The target is a DUF3737 family protein from Lactobacillus.

Target sequence: MWYDDNVKVENTTFETMSRSGIWYTKNILIKNSALQAPKLFRRASHIKLDNVHFVDAEETMWTCNDIKITNSQINGDHFGKDSKNIYLDHVSVVGNYVFYGAENIEVHHSTFVSKDAF

Starting minibinder: DLFQISGNVSFIIRRGRKFSKEELEEVKRRLRESRSPSKGYLRMSKEELREFMRRRGIVQLVLLDENGEVIVL

Structure prediction before any mutation:
Amino acid sequence: MWYDDNVKVENTTFETMSRSGIWYTKNILIKNSALQAPKLFRRASHIKLDNVHFVDAEETMWTCNDIKITNSQINGDHFGKDSKNIYLDHVSVVGNYVFYGAENIEVHHSTFVSKDAF
Amino acid sequence: DLFQISGNVSFIIRRGRKFSKEELEEVKRRLRESRSPSKGYLRMSKEELREFMRRRGIVQLVLLDENGEVIVL
């Protein structure tokens, strides 16, 4: 799903066979899904994720803009690097270096366990 | 540096520039509206948070404390 506009995904598992998932993509809506592959989001924008489990979030969500994640779990290192305008609500984040260099982050009802976050 | 938050804690992190006065009042309002009946636990003191902000280049941290009060660092 590269260079695509208006991506909607529900009840889906993205498997680890992909090394570059959702890059340069706009207006992404993912619900009730498991994201098992690392490096899934780069240079993407207008991203809404609800009830999503990032099973391996390694190097995922890099240089993205306008991100809303709700009711989700994120497990992996280097999630969210250099991204901006991030809103998290009811999200569990476990992993080192999450949101490194990120700008404008708003968090509600969430848990972070991370070395060198932000 | 370990960043750890337990429970339903809400906060906002700014890098680059601080919120304007008007922006800050809106942010405080959103934080108060996100208040939960069950208290969260922030595992860092204000002093530890200020040192963390300095090390990470964070210019402003706005958070809802365990008593439901908005703190601006």

All structures and outcomes here are computed predictions, and none has been confirmed by experiment.

## Variant 1: positions 2 and 56

The starting design, the first parent, receives Leu2→Tyr and Arg56→Ala. Leu2, in the N-terminal loop, rests against target Ser114. Arg56, in helix 2, lies against target Tyr100 and Phe118 and hydrogen-bonds to the Ala117 backbone.

Predicted binding is far weaker, and the binder can no longer be placed reliably. Losing arginine's reach to the aromatic rings is a plausible cause, but Tyr2 may contribute.

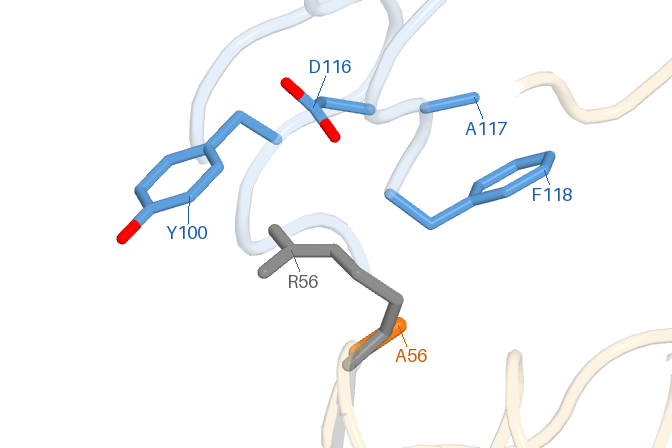
Arg56→Ala near target Tyr100, Ala117 and Phe118, with the old side chain gray, the new one orange and target residues blue. Only one of the repeated predictions is pictured each time, with dashes for its possible hydrogen bonds; some don't hold up in repeat predictions, and the text doesn't count them.

## Variant 2: position 12

Ile12→Tyr replaces a strand 2 residue that leans on target Glu106.

This variant comes out behind in the prediction, although Tyr12 hydrogen-bonds to target Glu106 and touches His108, while binder Ile13 gains contact with target Ile105. The added contacts don't explain the loss; perhaps isoleucine's compact, branched shape fits better here.

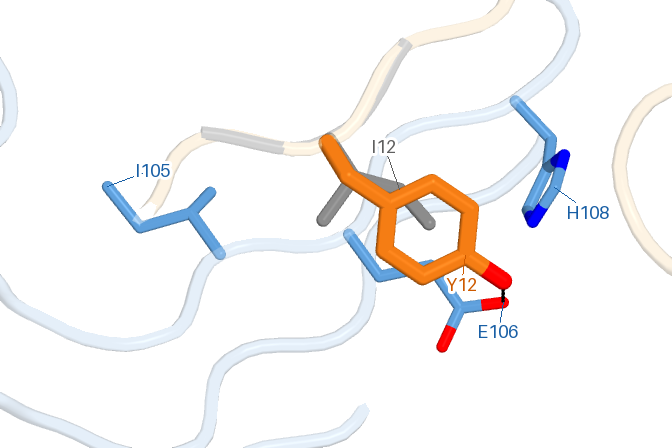
Ile12→Tyr beside target Ile105, Glu106 and His108.

## Variant 3: position 30

Arg30→Ile changes a helix 1 residue that forms a salt bridge with target Glu106.

Predicted affinity is lower, and the binding arrangement becomes uncertain. Isoleucine is short and uncharged, so the likely cost is leaving the target's carboxylate without its positive partner.

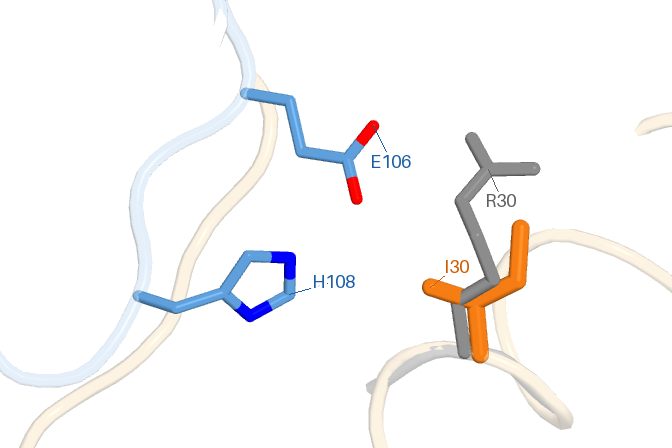
Arg30→Ile near target Glu106 and His108.

## Variant 4: positions 12, 30, 31 and 56

This variant combines Ile12→Met, Arg30→Leu, Leu31→Lys and Arg56→Ala. In the parent, Ile12 and Arg30 both meet target Glu106, Leu31 grazes target His108, and Arg56 contacts target Tyr100, Ala117 and Phe118.

It is a much poorer predicted binder, with no dependable placement. Removing both arginines probably hurts, though no single substitution can be blamed.

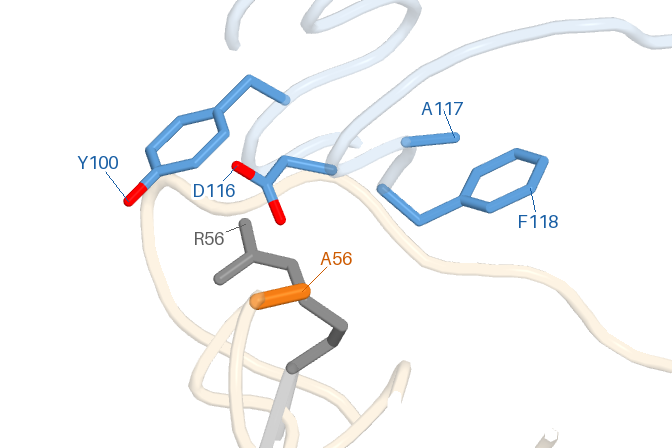
Arg56→Ala, with the variant laid onto the parent's pose, near target Tyr100, Ala117 and Phe118.

## Variant 5: position 4

Gln4→Ile alters a strand 1 residue that only brushes target Phe112 and Val113.

The substitution is predicted to stabilize the complex, and this variant becomes the parent. Ile4 touches the same residues just as lightly, and binder Ser10 stops packing against target His108, so the contacts don't account for the gain. Isoleucine's preference for β-structure may help hold the strand in shape.

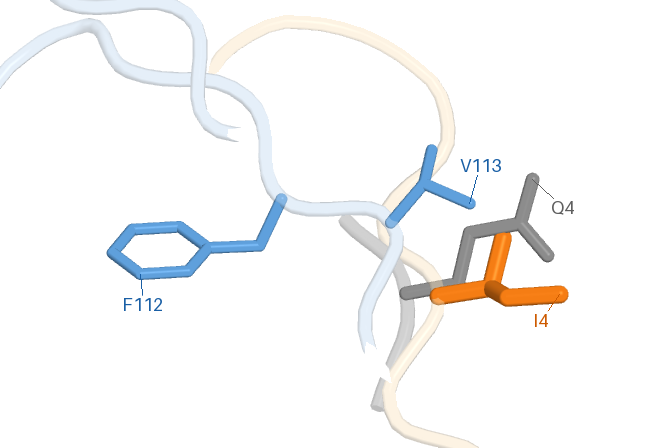
Gln4→Ile beside target Phe112 and Val113.

## Variant 6: positions 2, 5, 13 and 14

The substitutions are Leu2→Arg, Ile5→Val, Ile13→Met and Arg14→His. In this parent, Leu2 touches target Lys115, and Arg14 hydrogen-bonds to target Asn104. Ile5 and Ile13 pair backbone to backbone with target Phe112 and Ile105, respectively, and Ile13 also meets target Phe118.

Predicted affinity is much lower. The backbone pairing survives and Met13 still reaches target Phe118, but Arg2 makes only glancing contact and His14 touches target Asn104 without the hydrogen bond. Intact pairing seems insufficient when the side chains fit less well.

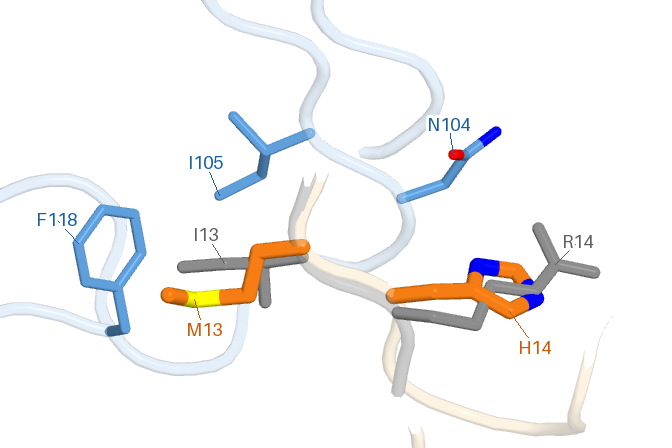
Ile13→Met and Arg14→His with target Asn104, Ile105 and Phe118.

## Variant 7: positions 1, 13, 30 and 56

Asp1→His, Ile13→Tyr, Arg30→Asn and Arg56→Val come together. Asp1 bonds through its backbone to target Asp116, Ile13 pairs with target Ile105, and Arg30 bridges to target Glu106. Ile13 and Arg56 both touch target Phe118.

The variant falls far behind in the prediction and has no clear docking position. Losing the salt bridge while reshaping the surface around target Phe118 could explain this, but the effects can't be separated.

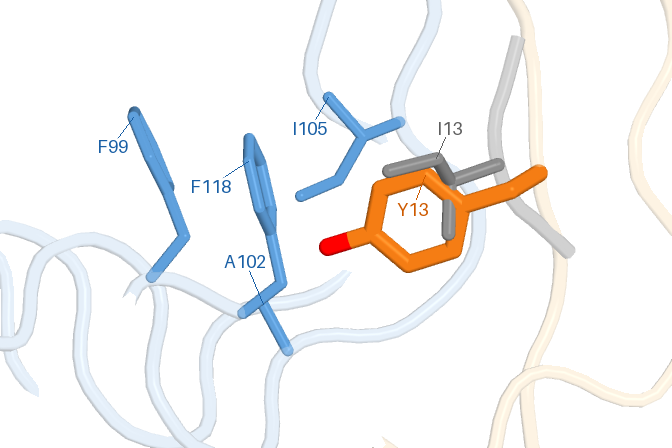
Ile13→Tyr among target Phe99, Ala102, Ile105 and Phe118.

## Variant 8: position 64

Leu64→Lys changes a strand 3 residue with no consistent target contact.

Predicted binding is much weaker, and the binder's placement becomes unreliable. Leu64 may support the binder's own hydrophobic packing, in which case a charge here would disturb the fold that presents the interface.

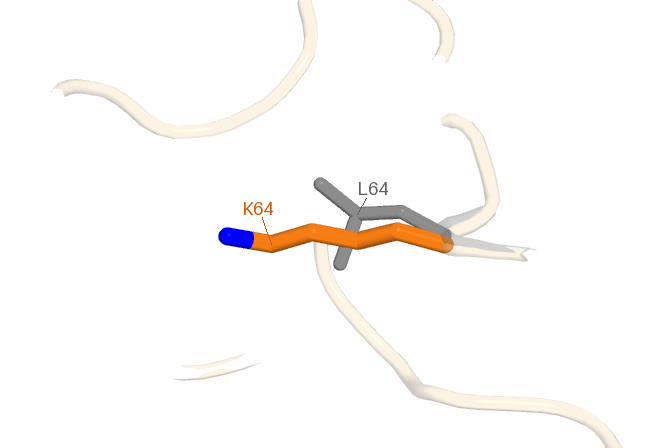
Leu64→Lys, with no target residue near enough to draw.

## Variant 9: positions 33, 43, 59 and 62

This variant carries Glu33→Lys in helix 1, Arg43→Gly in a loop, and Val59→Lys and Val62→Ile in strand 3. None of the old residues keeps in contact with the target.

It is a better predicted binder, and all four substitutions carry forward. The new residues also stay off the target, but contacts shift elsewhere. Binder Ser10 and Ile13 now pack against target His108 and Ile105, respectively, and the Gly16 backbone bonds to target Glu103, while Arg14 loses its hydrogen bond to target Asn104. A subtle adjustment of the fold is plausible, though which substitution matters is unknown.

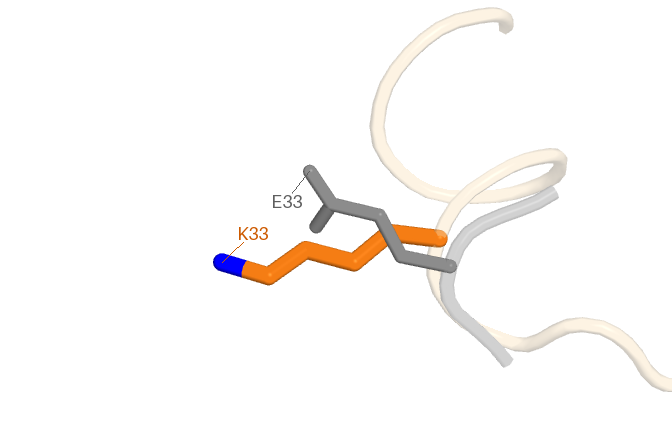
Glu33→Lys, with no target residue close enough to show.

## Variant 10: position 31

Leu31→Ser replaces a helix 1 residue that lightly touches target His108.

The change is predicted to destabilize the complex. Ser31 has no lasting target contact. Binder Arg15 and Arg30 lose packing against target Glu103 and Glu106, respectively, although Ile13 and Arg14 gain hydrogen bonds to target Asn104. Leucine's bulk may seat the helix in a way that small, polar serine cannot.

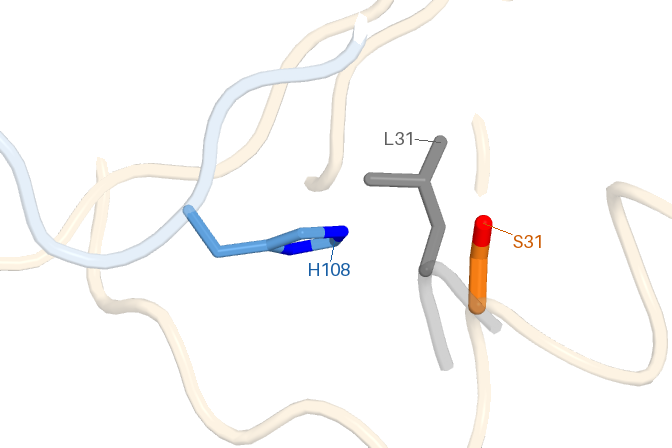
Leu31→Ser near target His108.

## Variant 11: positions 6 and 7

Ser6→Ala and Gly7→Thr are neighbors in strand 1. Both old residues skim target Thr111, and Gly7 also skims target Ser110.

Predicted affinity is higher, making this the new parent. Ala6 pairs with the backbone of target Phe112, while Thr7 remains in light contact. Backbone pairing with target Asp116 passes from binder Asp1 to Leu2, and Phe3 leaves target Phe112 and Ser114 for Lys115. This suggests that the strand slides by one residue. Replacing flexible glycine with strand-favoring threonine may help, but neither substitution is tested alone.

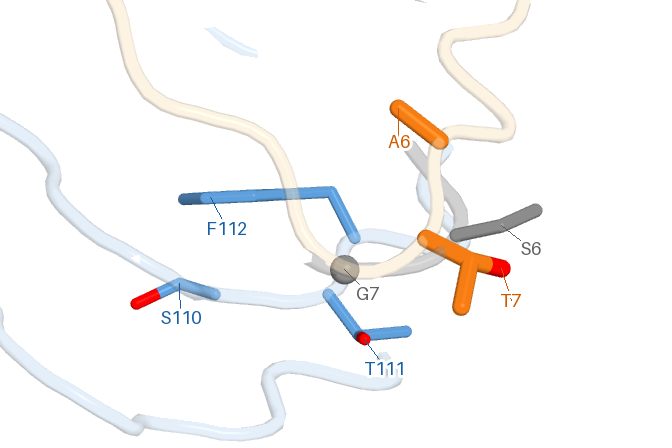
Ser6→Ala and Gly7→Thr alongside target Ser110, Thr111 and Phe112.

## Variant 12: position 12

Ile12→Ser shrinks the strand 2 side chain that rests on target Glu106.

The result is a poorer predicted binder. Ser12 still touches target Glu106 and hydrogen-bonds to the Ile105 backbone. Binder Asn8 gains a bond to target His109, but Ile13 loses its packing against target Ile105. Both tyrosine and serine add hydrogen bonds here and do worse, suggesting that a branched aliphatic side chain is worth more.

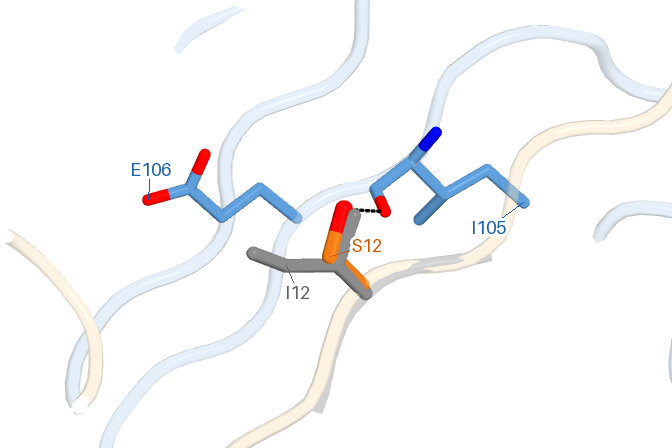
Ile12→Ser beside target Ile105 and Glu106.

## Variant 13: position 13

Ile13→Trp enlarges a residue that pairs with the backbone of target Ile105 and nestles against both Ile105 and Phe118.

Predicted binding is far weaker. Trp13 keeps those contacts and adds target Ala102, while binder Arg14 loses its packing against target Asn104. The indole is probably too bulky to fit without displacing its neighbors.

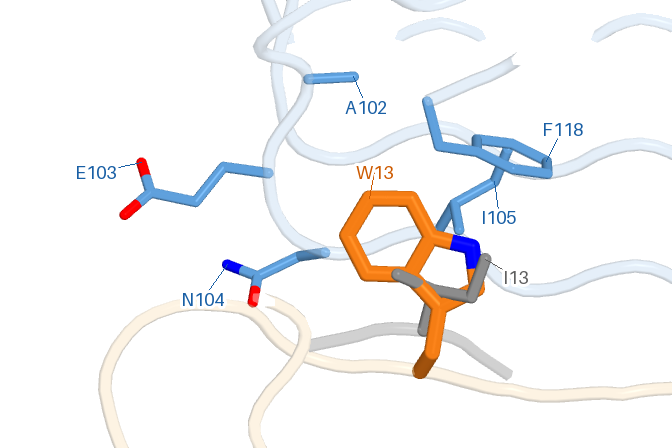
Ile13→Trp among target Ala102, Asn104, Ile105 and Phe118.

## Variant 14: positions 3 and 15

Phe3→Tyr is paired with Arg15→Pro. Phe3 lies against target Lys115. Arg15, in the loop after strand 2, touches target Gly101 and Glu103 and hydrogen-bonds to the backbones of Ala102 and Phe118.

The pair is predicted to destabilize the complex greatly. Tyr3 keeps its contact, but Pro15 retains only target Glu103. Binder Arg56 also loses a hydrogen bond to target Tyr100, and Ile13 its packing on target Ile105. Proline, which cannot donate hydrogen bonds, is the likelier cause, though it isn't tested separately.

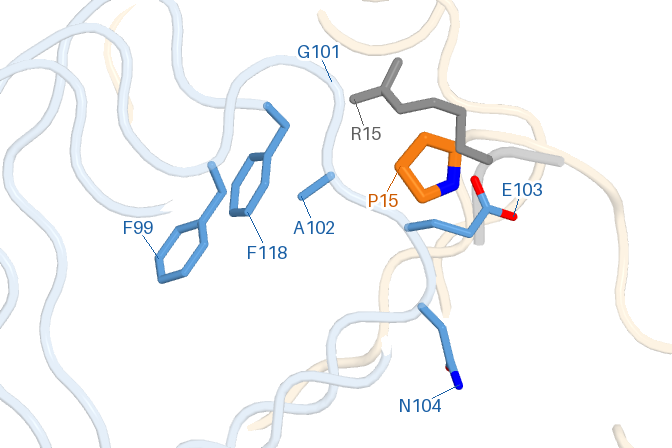
Arg15→Pro near target Gly101, Ala102, Glu103 and Phe118.

## Variant 15: position 1

Asp1→Arg reverses a negative charge that sits close to the similarly charged target Asp116.

Predicted affinity is essentially unchanged, so the parent keeps Asp1. Arg1 only grazes target Lys115 and Asp116, and binder Phe52 gains contact with target Ala117. The chain end may be too mobile for its charge to matter much.

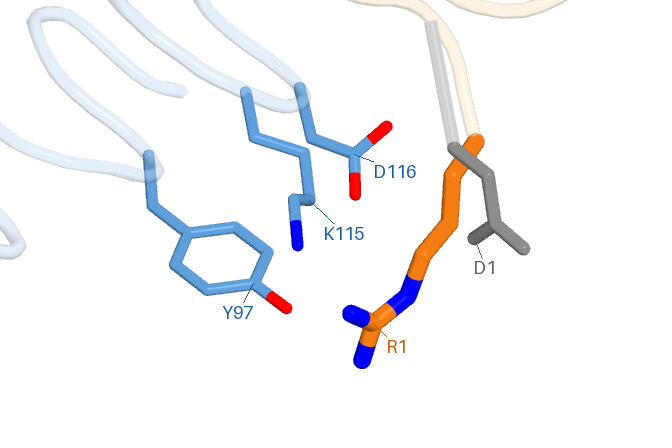
Asp1→Arg near target Tyr97, Lys115 and Asp116.

## Variant 16: positions 6, 8, 34 and 36

Here the substitutions are Ala6→Ile, Asn8→Pro, Ser34→Arg and Ser36→Lys. Ala6 and Asn8 pair with the backbones of target Phe112 and Ser110, respectively. Ser34 touches target His108 and bonds through its backbone to target His109, which Ser36 brushes.

This variant comes out far behind in the prediction. Arg34 forms a salt bridge with target Asp89 and a hydrogen bond to His108, but Ile6 and Pro8 lose the backbone pairing, and Lys36 is off the target. Proline lacks an amide hydrogen, so a disrupted strand plausibly outweighs the new salt bridge, although individual effects remain unresolved.

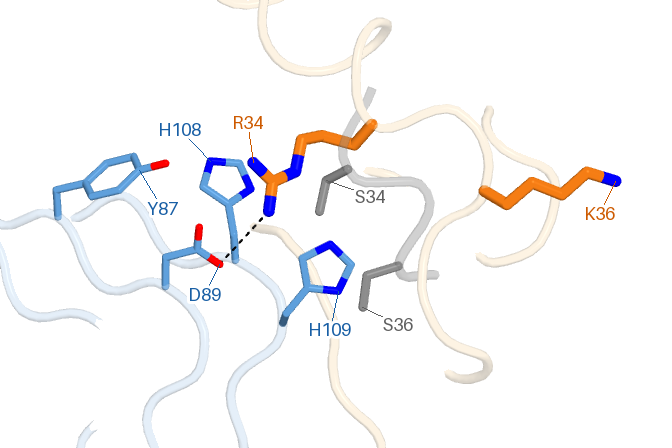
Ser34→Arg and Ser36→Lys near target Tyr87, Asp89, His108 and His109.

## Variant 17: positions 10, 16, 19 and 58

Ser10→Asp, Gly16→Asn, Phe19→Lys and Ile58→Arg all fall in loops. Ser10 hydrogen-bonds to the backbone of target His109, and the others lightly touch target Glu103, Asn104 and Phe118, respectively.

Predicted affinity is far lower, and no trustworthy binding arrangement emerges. Aspartate cannot stand in for serine as a hydrogen-bond donor, and charging two hydrophobic positions may unsettle the fold; either could contribute.

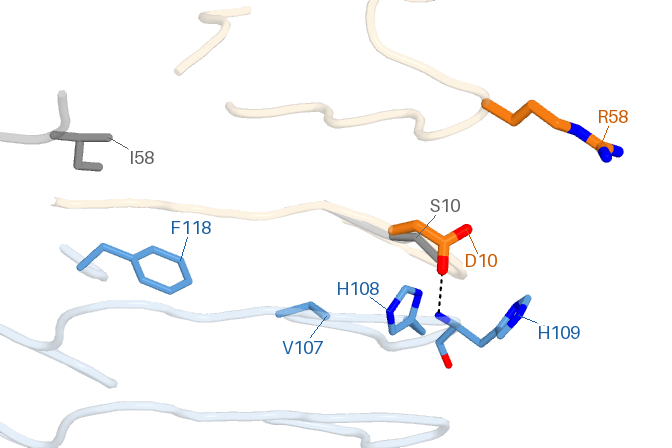
Ser10→Asp and Ile58→Arg with target Val107, His108, His109 and Phe118.

## The final design and what the predictions favor

The best design is variant 11, a far better predicted binder than the start, with a confidently modelled interface. It carries Gln4→Ile, Ser6→Ala, Gly7→Thr, Glu33→Lys, Arg43→Gly, Val59→Lys and Val62→Ile.

Final sequence: DLFIIATNVSFIIRRGRKFSKEELEEVKRRLRKSRSPSKGYLGMSKEELREFMRRRGIKQLILLDENGEVIVL

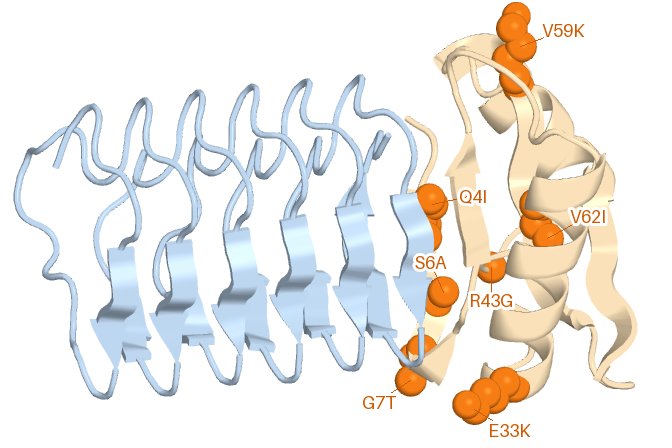
The whole final complex, with the target pale blue, the binder pale orange and side chains that differ from the start as orange spheres.

The predictions favor a binder that pairs its backbone with the target's strands. Binder Ile4, Ala6 and Asn8 pair with target Ser114, Phe112 and Ser110, while binder Phe11 and Ile13 pair with target Val107 and Ile105. Strand-compatible residues suit these stretches, with isoleucine preferred over the alternatives tried at positions 4, 12 and 13.

Side-chain packing centers on target Phe118, which is surrounded by binder Ile4, Phe11, Ile13, Phe52 and Arg56. Hydrophobic residues appear to suit this patch, though the roles of Phe11 and Phe52 are inferred from contacts alone. Arginine is favored at binder position 30 for its salt bridge to target Glu106. It probably also suits positions 15 and 56, where it reaches the target's loops, but those are changed only in combination.

The predictions argue against proline at the interface, excess bulk at position 13, and polar replacements for Leu31 or Leu64, which seem to support the binder's fold. An extra hydrogen bond or salt bridge does not appear to repay the loss of good packing or backbone pairing.